A surface that mixes tryptophans and methionines with charged side chains poses two problems for a binder: it must cover the nonpolar patches closely, and it must leave the neighbouring polar groups with a partner or with access to water. The site considered here is such a surface, on a DUF2750 domain-containing protein from Pseudomonadota, and the binder is a nanobody. Every structure below is a model, and every gain, loss or tie is a computational estimate.

Target: MSNSLSPKEINDVLALDADDRYDYLVAQVVQQKKIWSLHSERGWVMVSTDQEECLPIWPDEAFATPWITEDWSDCKPVAIKLEDWIKRWLPGMQGDGIAIAVFPGNGEDGMVVDPEELRASLVEAMTAG

Starting nanobody: QVQLVESGGGLVQAGGSLRLSCAVSGRTDDVVNVGWFRQAPGKEREFVAGIVVIVDLTYVADSAKGRFTISRDNAKNSVYLQMDSLKPEDTALYYCAASTKPIWKDQRRPSNFQYWGQGTQVTVSS

The two are predicted to dock like this:
Amino acid sequence: MSNSLSPKEINDVLALDADDRYDYLVAQVVQQKKIWSLHSERGWVMVSTDQEECLPIWPDEAFATPWITEDWSDCKPVAIKLEDWIKRWLPGMQGDGIAIAVFPGNGEDGMVVDPEELRASLVEAMTAG
Amino acid sequence: QVQLVESGGGLVQAGGSLRLSCAVSGRTDDVVNVGWFRQAPGKEREFVAGIVVIVDLTYVADSAKGRFTISRDNAKNSVYLQMDSLKPEDTALYYCAASTKPIWKDQRRPSNFQYWGQGTQVTVSS
């Protein structure tokens, strides 16, 4: 099936504020069964906030790819299955104290949440119906 | 319940090549990362190269860049370290290690790997 977003769709989504991008990500991830991040030969890309190191995540490759510039030009977008995120990755990140930057875009940081908050949102969305 | 068995070590002259193998068995579906580490006498164990198996992405130590390549054979549940242009400084006991937990930062740190092989000796003569 087509996973391509049109330029208009991309722009409309990027115009959302951080709260609405969070909701968009949860809805898209439940449908697409994948969450995207960035990886290089140095490891997973981490971004710093004032308080903590965060893993950035995106709902689609199209939103992660524009970040592959300048300092991150050697990165690759990588998808992890939703099942693996729920069962292993989010609980592991919670235990390691890794925060999540949800859907950075338009030069803005995404909402920063702990992994259990994201896991709960995803599980709730998976059972809503 | 992951077991790792290294093989392929030996004696080689400087400039030569060796290929190390790590046979992974047990609950192989649980493995997220496999790494190669080495330890020379009197030194701490150091990272050489690693692979995030579920997405087949590799990362390497600066000392190994351009000389060592990590790869995986899914059908054989094996991870390989191809070592080219070997130097006497590469002499060490080489360990294969696995993690069954995702590693988001410090992917090169030995404490993030839960399962270890017994090691295979690589000796590079001048």

Residues are numbered sequentially along each chain, without an antibody numbering scheme. In the starting model, the nanobody's CDR2 lies against target H39, E41, V78 and W89. CDR3 reaches the helical residues R88 and W89 and the loop from E41 to W44, with its own W104 resting among target W44, L55, W85, W89 and M93. CDR1 also meets R88 and W89. Each step is compared with the reference, the best design up to that point, and edits always refer to the nanobody.

The first step is P102→I in CDR3, and the modelled interface improves. Proline packs against target R88 and W89, whereas isoleucine keeps only W89. The gains appear elsewhere: binder W104 forms a backbone-to-backbone hydrogen bond with target W44 and another hydrogen bond with D96, and binder V55 reaches W44. In exchange, binder D30 and T100 lose their backbone hydrogen bonds to R88, and V32 leaves W89. Removing the proline ring may free the loop to seat W104 more favorably. This design becomes the reference.

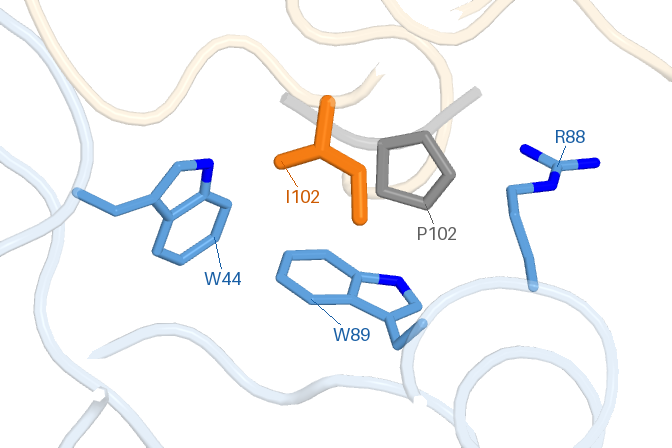
P102→I beside target W44, R88 and W89, with the old side chain in gray, the new one in orange and target residues in blue. The close-ups each come from a single predicted structure, whose polar contacts are dashed; the description keeps to bonds found in a majority of the models.

Next comes V32→Y+R108→H, in CDR1 and CDR3, which leaves the score about level. Tyrosine, like valine, only grazes target R88, so its ring finds little to cover. Histidine gives up the arginine's salt bridge to target E41 and finds no lasting partner. Small shifts elsewhere include new packing of binder I54 on target D84 and the loss of binder K105's contact with M46. The reference stands.

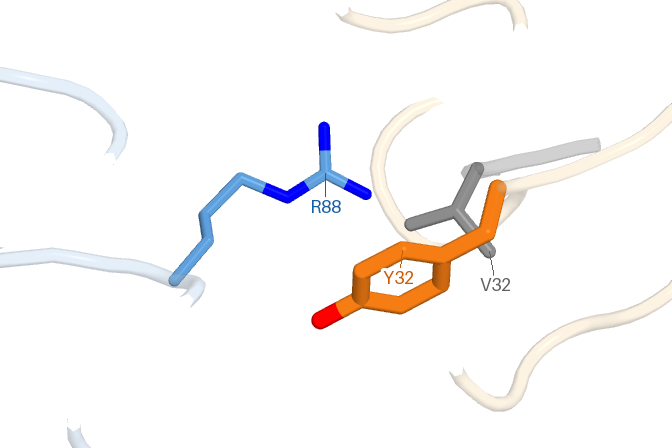
V32→Y near target R88.

With I102→M+Q107→L, both in CDR3, the modelled interface deteriorates sharply, and the nanobody can no longer be placed reliably. In the reference, I102 rests on target W89, while Q107 lies along E41, R42 and G43 and hydrogen-bonds to H39 and the backbone of S40, E41 and R42. Leucine has no amide to make side-chain hydrogen bonds, and methionine is longer and more flexible than isoleucine. Either edit, or the combination, could be responsible, and both are dropped.

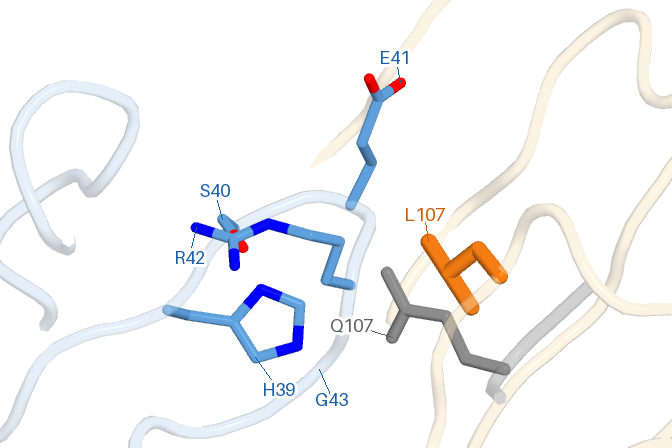
Q107→L beside target H39, S40, E41, R42 and G43.

V52→L in CDR2 makes no appreciable difference to the score. Valine is at the limit of contact with target H39 and W44, and the longer leucine packs on both. Meanwhile binder R108 gains a hydrogen bond to the E41 backbone, and Q107 loses its backbone pairing with R42. The added packing brings no net advantage, so valine stays.

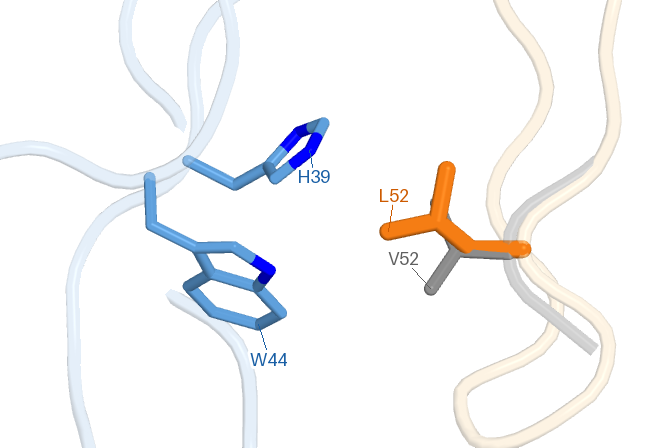
V52→L with target H39 and W44.

D29→W in CDR1 is likewise neutral. Both residues hydrogen-bond to target R88 through their backbone, which probably explains why a small acid and a large aromatic are interchangeable here. The edit is not kept.

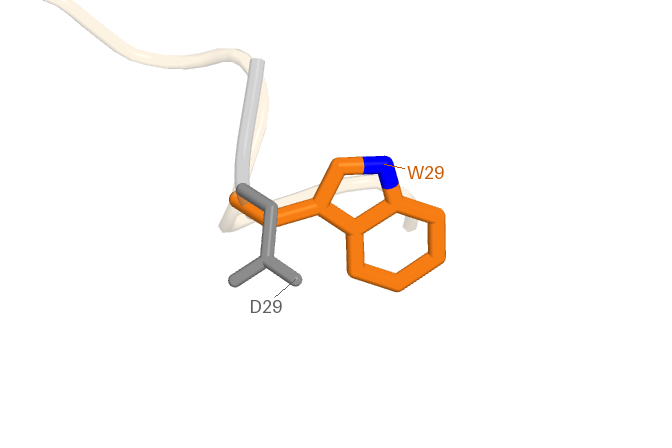
D29→W, with no target residue close enough to be drawn.

After L57→F in CDR2, the design is about even with the reference. Leucine packs on target H39 and V78. The phenyl ring keeps H39 but trades V78 for S40, E41 and K76, more polar company for a hydrocarbon. Binder K105 also loses M46, and Q107 its backbone pairing with R42. The broader footprint earns nothing, and leucine remains.

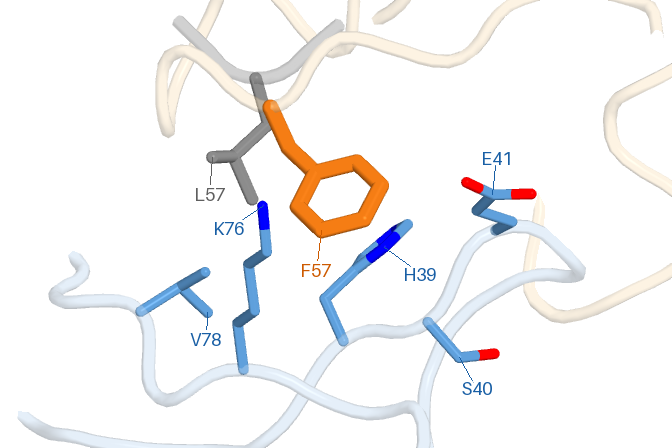
L57→F among target H39, S40, E41, K76 and V78.

The CDR1 edit V31→E leaves the modelled interface essentially as good as before. A carboxylate might be expected to pair with target R88, but glutamate merely brushes it, as valine does. No salt bridge forms, and the reference is unchanged.

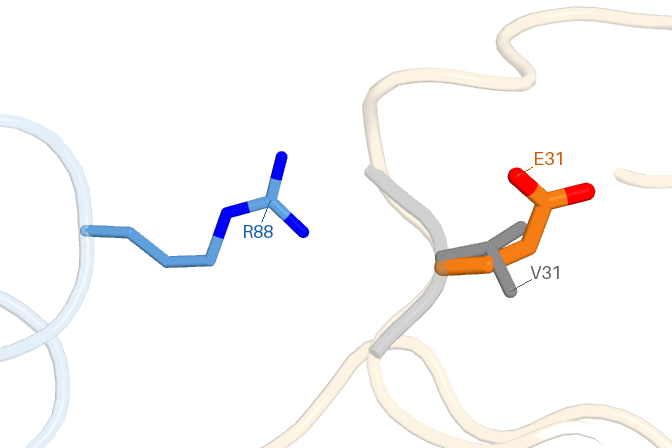
V31→E near target R88.

R108→E reverses a charge in CDR3, and the score hardly moves. The salt bridge to target E41 disappears and the glutamate has no stable contact, while binder D30 regains its backbone hydrogen bond to R88. The ion pair seems to contribute little overall, as is common when water competes for both charges. Arginine is retained.

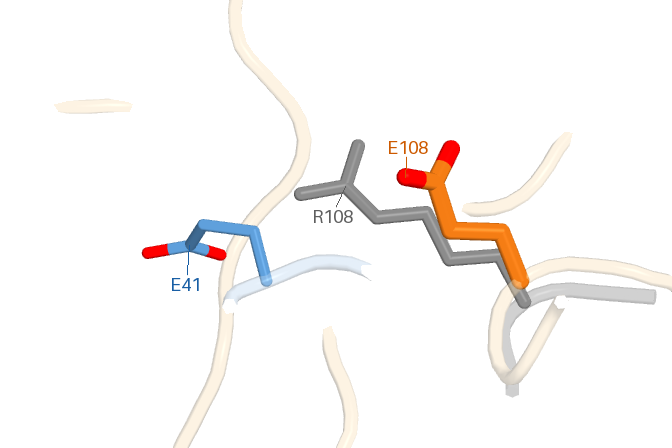
R108→E with target E41.

I103→F, also in CDR3, is far inferior by the score. Isoleucine makes only marginal contact with target W44, yet with phenylalanine the model finds no dependable binding arrangement. So light a contact does not explain so large an effect, and the edit is discarded.

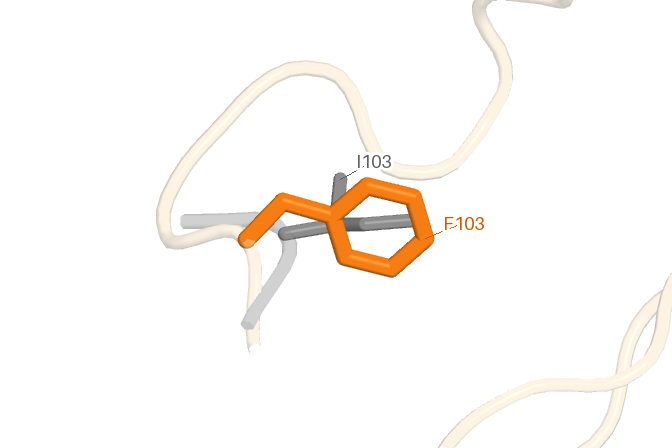
I103→F, with no target residue near enough to be shown.

At the same position, I103→E makes the modelled interface deteriorate severely. Again the slight touch on target W44 gives way to an uncertain placement. Since an aromatic and an acid both fail, a plausible inference is that the compact, branched isoleucine supports the shape of the loop next to binder W104. Isoleucine stays.

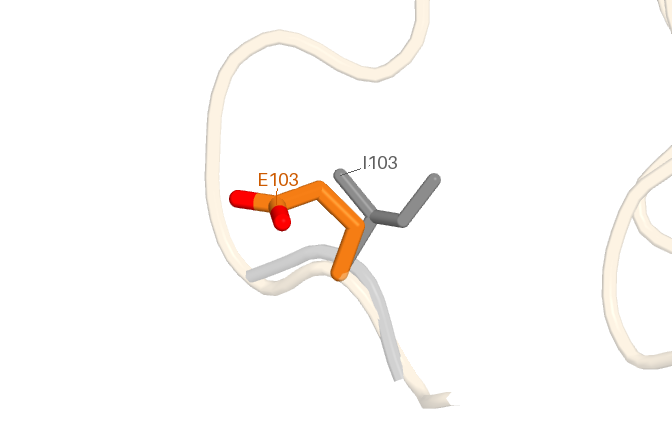
I103→E, drawn without target residues because none lies close enough.

The CDR3 pair I102→L+R108→H ties approximately with the reference. Leucine packs on target W89 as isoleucine does, and histidine again forfeits the E41 salt bridge. Binder Q107 shifts, releasing S40 and E41 and hydrogen-bonding to the G43 backbone instead. In this combination, either aliphatic isomer serves at 102. Neither edit is carried forward.

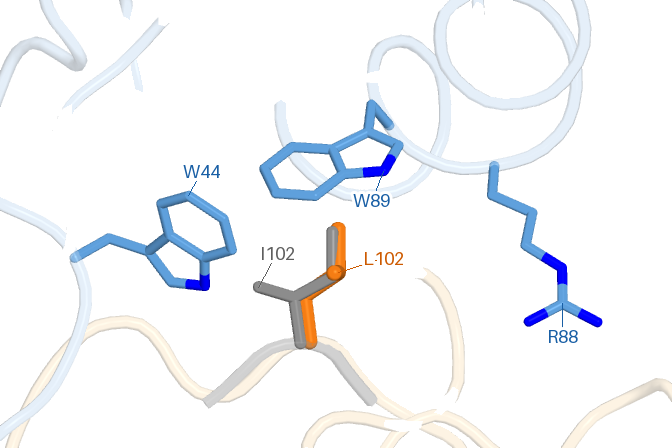
I102→L beside target W44, R88 and W89.

I54→V+L57→I, both in CDR2, is superior by the score. Although valine is smaller, it keeps target R88 and W89 and adds D84. Isoleucine at 57 preserves leucine's contacts with H39 and V78. Between them, binder V55 now packs on W89, while framework residue K65 loses its salt bridge to E41. The two β-branched residues may let CDR2 settle closer to the helix, but their contributions cannot be separated. Both enter the reference.

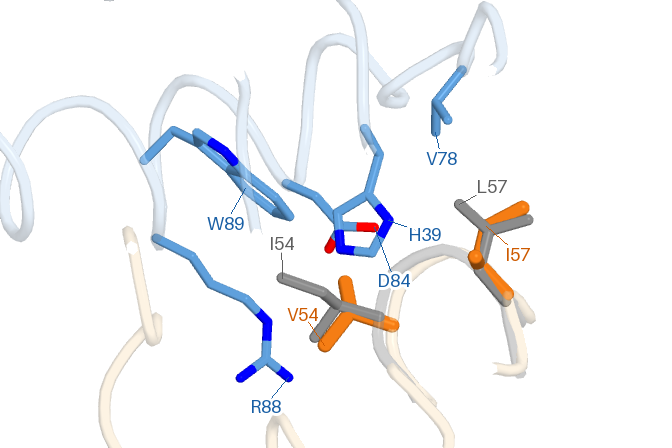
I54→V+L57→I with target H39, V78, D84, R88 and W89.

With V52→Q in CDR2, the modelled interface improves. Valine scarcely reaches target H39, whereas glutamine packs against it and hydrogen-bonds to it, a natural pairing of amide and imidazole. Binder Q107 gives up its hydrogen bonds to H39 and the S40 backbone, along with its packing on R42. Binder I102 adds contact with R88, and W104 with M46. The benefit may come from longer reach together with this rearrangement. Glutamine joins the reference.

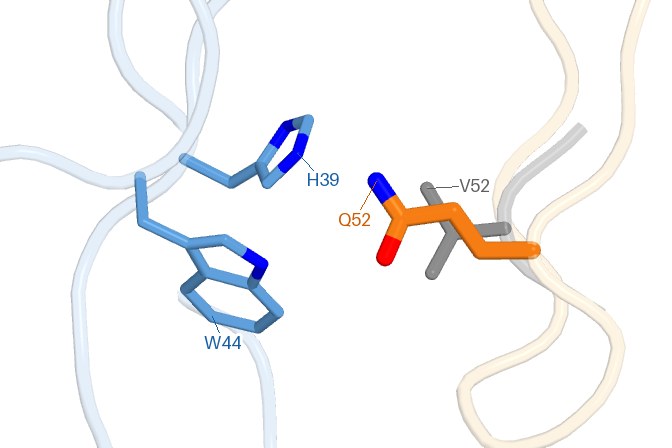
V52→Q with target H39 and W44.

P110→E in CDR3 has no clear effect on the score. Neither residue holds a contact with the target, and the only addition is packing of binder W104 on target G92. The position appears to lie outside the interface, and proline is kept.

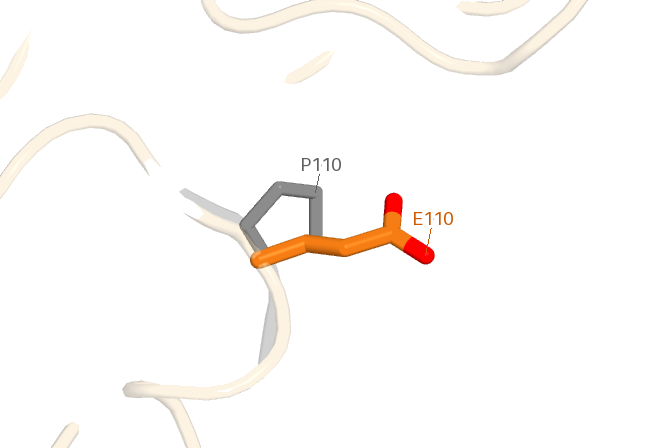
P110→E, with no target residue within drawing distance.

Q52→L in CDR2 is roughly equal to the reference by the score. Leucine cannot hydrogen-bond to target H39, but it packs on H39 and W44, and binder Q107 recovers its hydrogen bonds to H39 and the S40 backbone. H39 thus has a polar partner either way, which may account for the tie. Leucine also tied with valine in an earlier background, so the glutamine's advantage should not be attributed to its hydrogen bond alone. Glutamine remains.

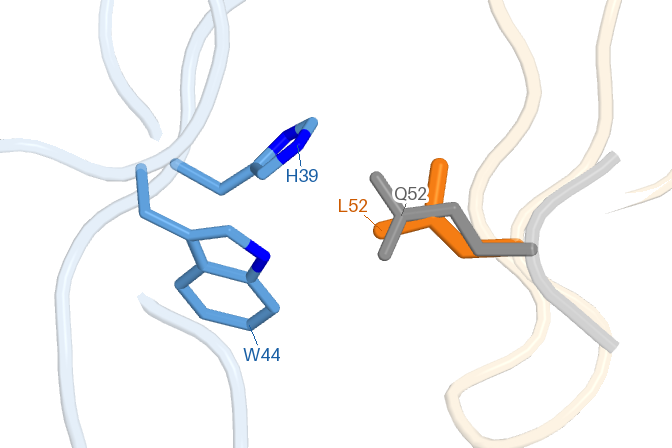
Q52→L with target H39 and W44.

The best design overall carries V52→Q+I54→V+L57→I+P102→I. It is far superior to the starting nanobody by the score, and its interface is predicted with confidence.

Final nanobody: QVQLVESGGGLVQAGGSLRLSCAVSGRTDDVVNVGWFRQAPGKEREFVAGIQVVVDITYVADSAKGRFTISRDNAKNSVYLQMDSLKPEDTALYYCAASTKIIWKDQRRPSNFQYWGQGTQVTVSS

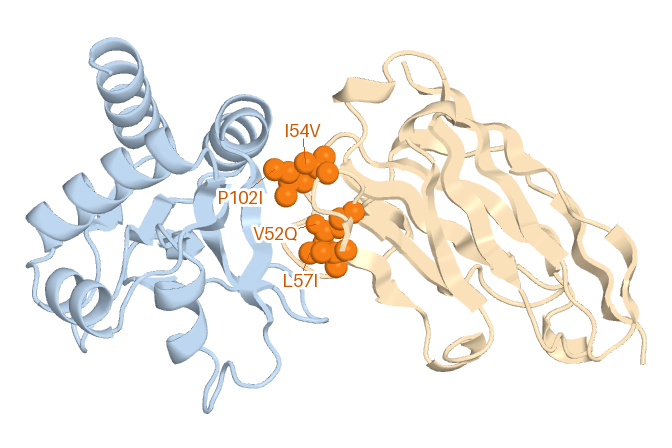
The final complex, with the target in pale blue, the nanobody in pale orange and the side chains that differ from the start as orange spheres.

On this target, the predictions favor a large aromatic anchor surrounded by compact aliphatic residues. The anchor, never itself edited, is binder W104, which packs on target W44, M46, W89, M93, D96 and I98 and hydrogen-bonds to D96 and the W44 backbone. Beside it, position 102 suits a branched aliphatic residue against R88 and W89 better than proline. In CDR2, V54, V55 and I57 together cover target H39, V78, D84, R88 and W89, and position 52 favors a side chain long enough to reach H39, with glutamine the choice and leucine comparable. Polar contacts complete the interface: the backbone of binder D29 meets target R88, and binder K105 forms a salt bridge with E53.

The predictions give no reward for extra bulk at binder positions 29, 32 or 57, or for an acid at 31 or 110, and the salt bridges to target E41 appear dispensable. What they advise against is phenylalanine or glutamate in place of I103, however little that residue touches the target, and the combination of methionine at 102 with leucine at 107.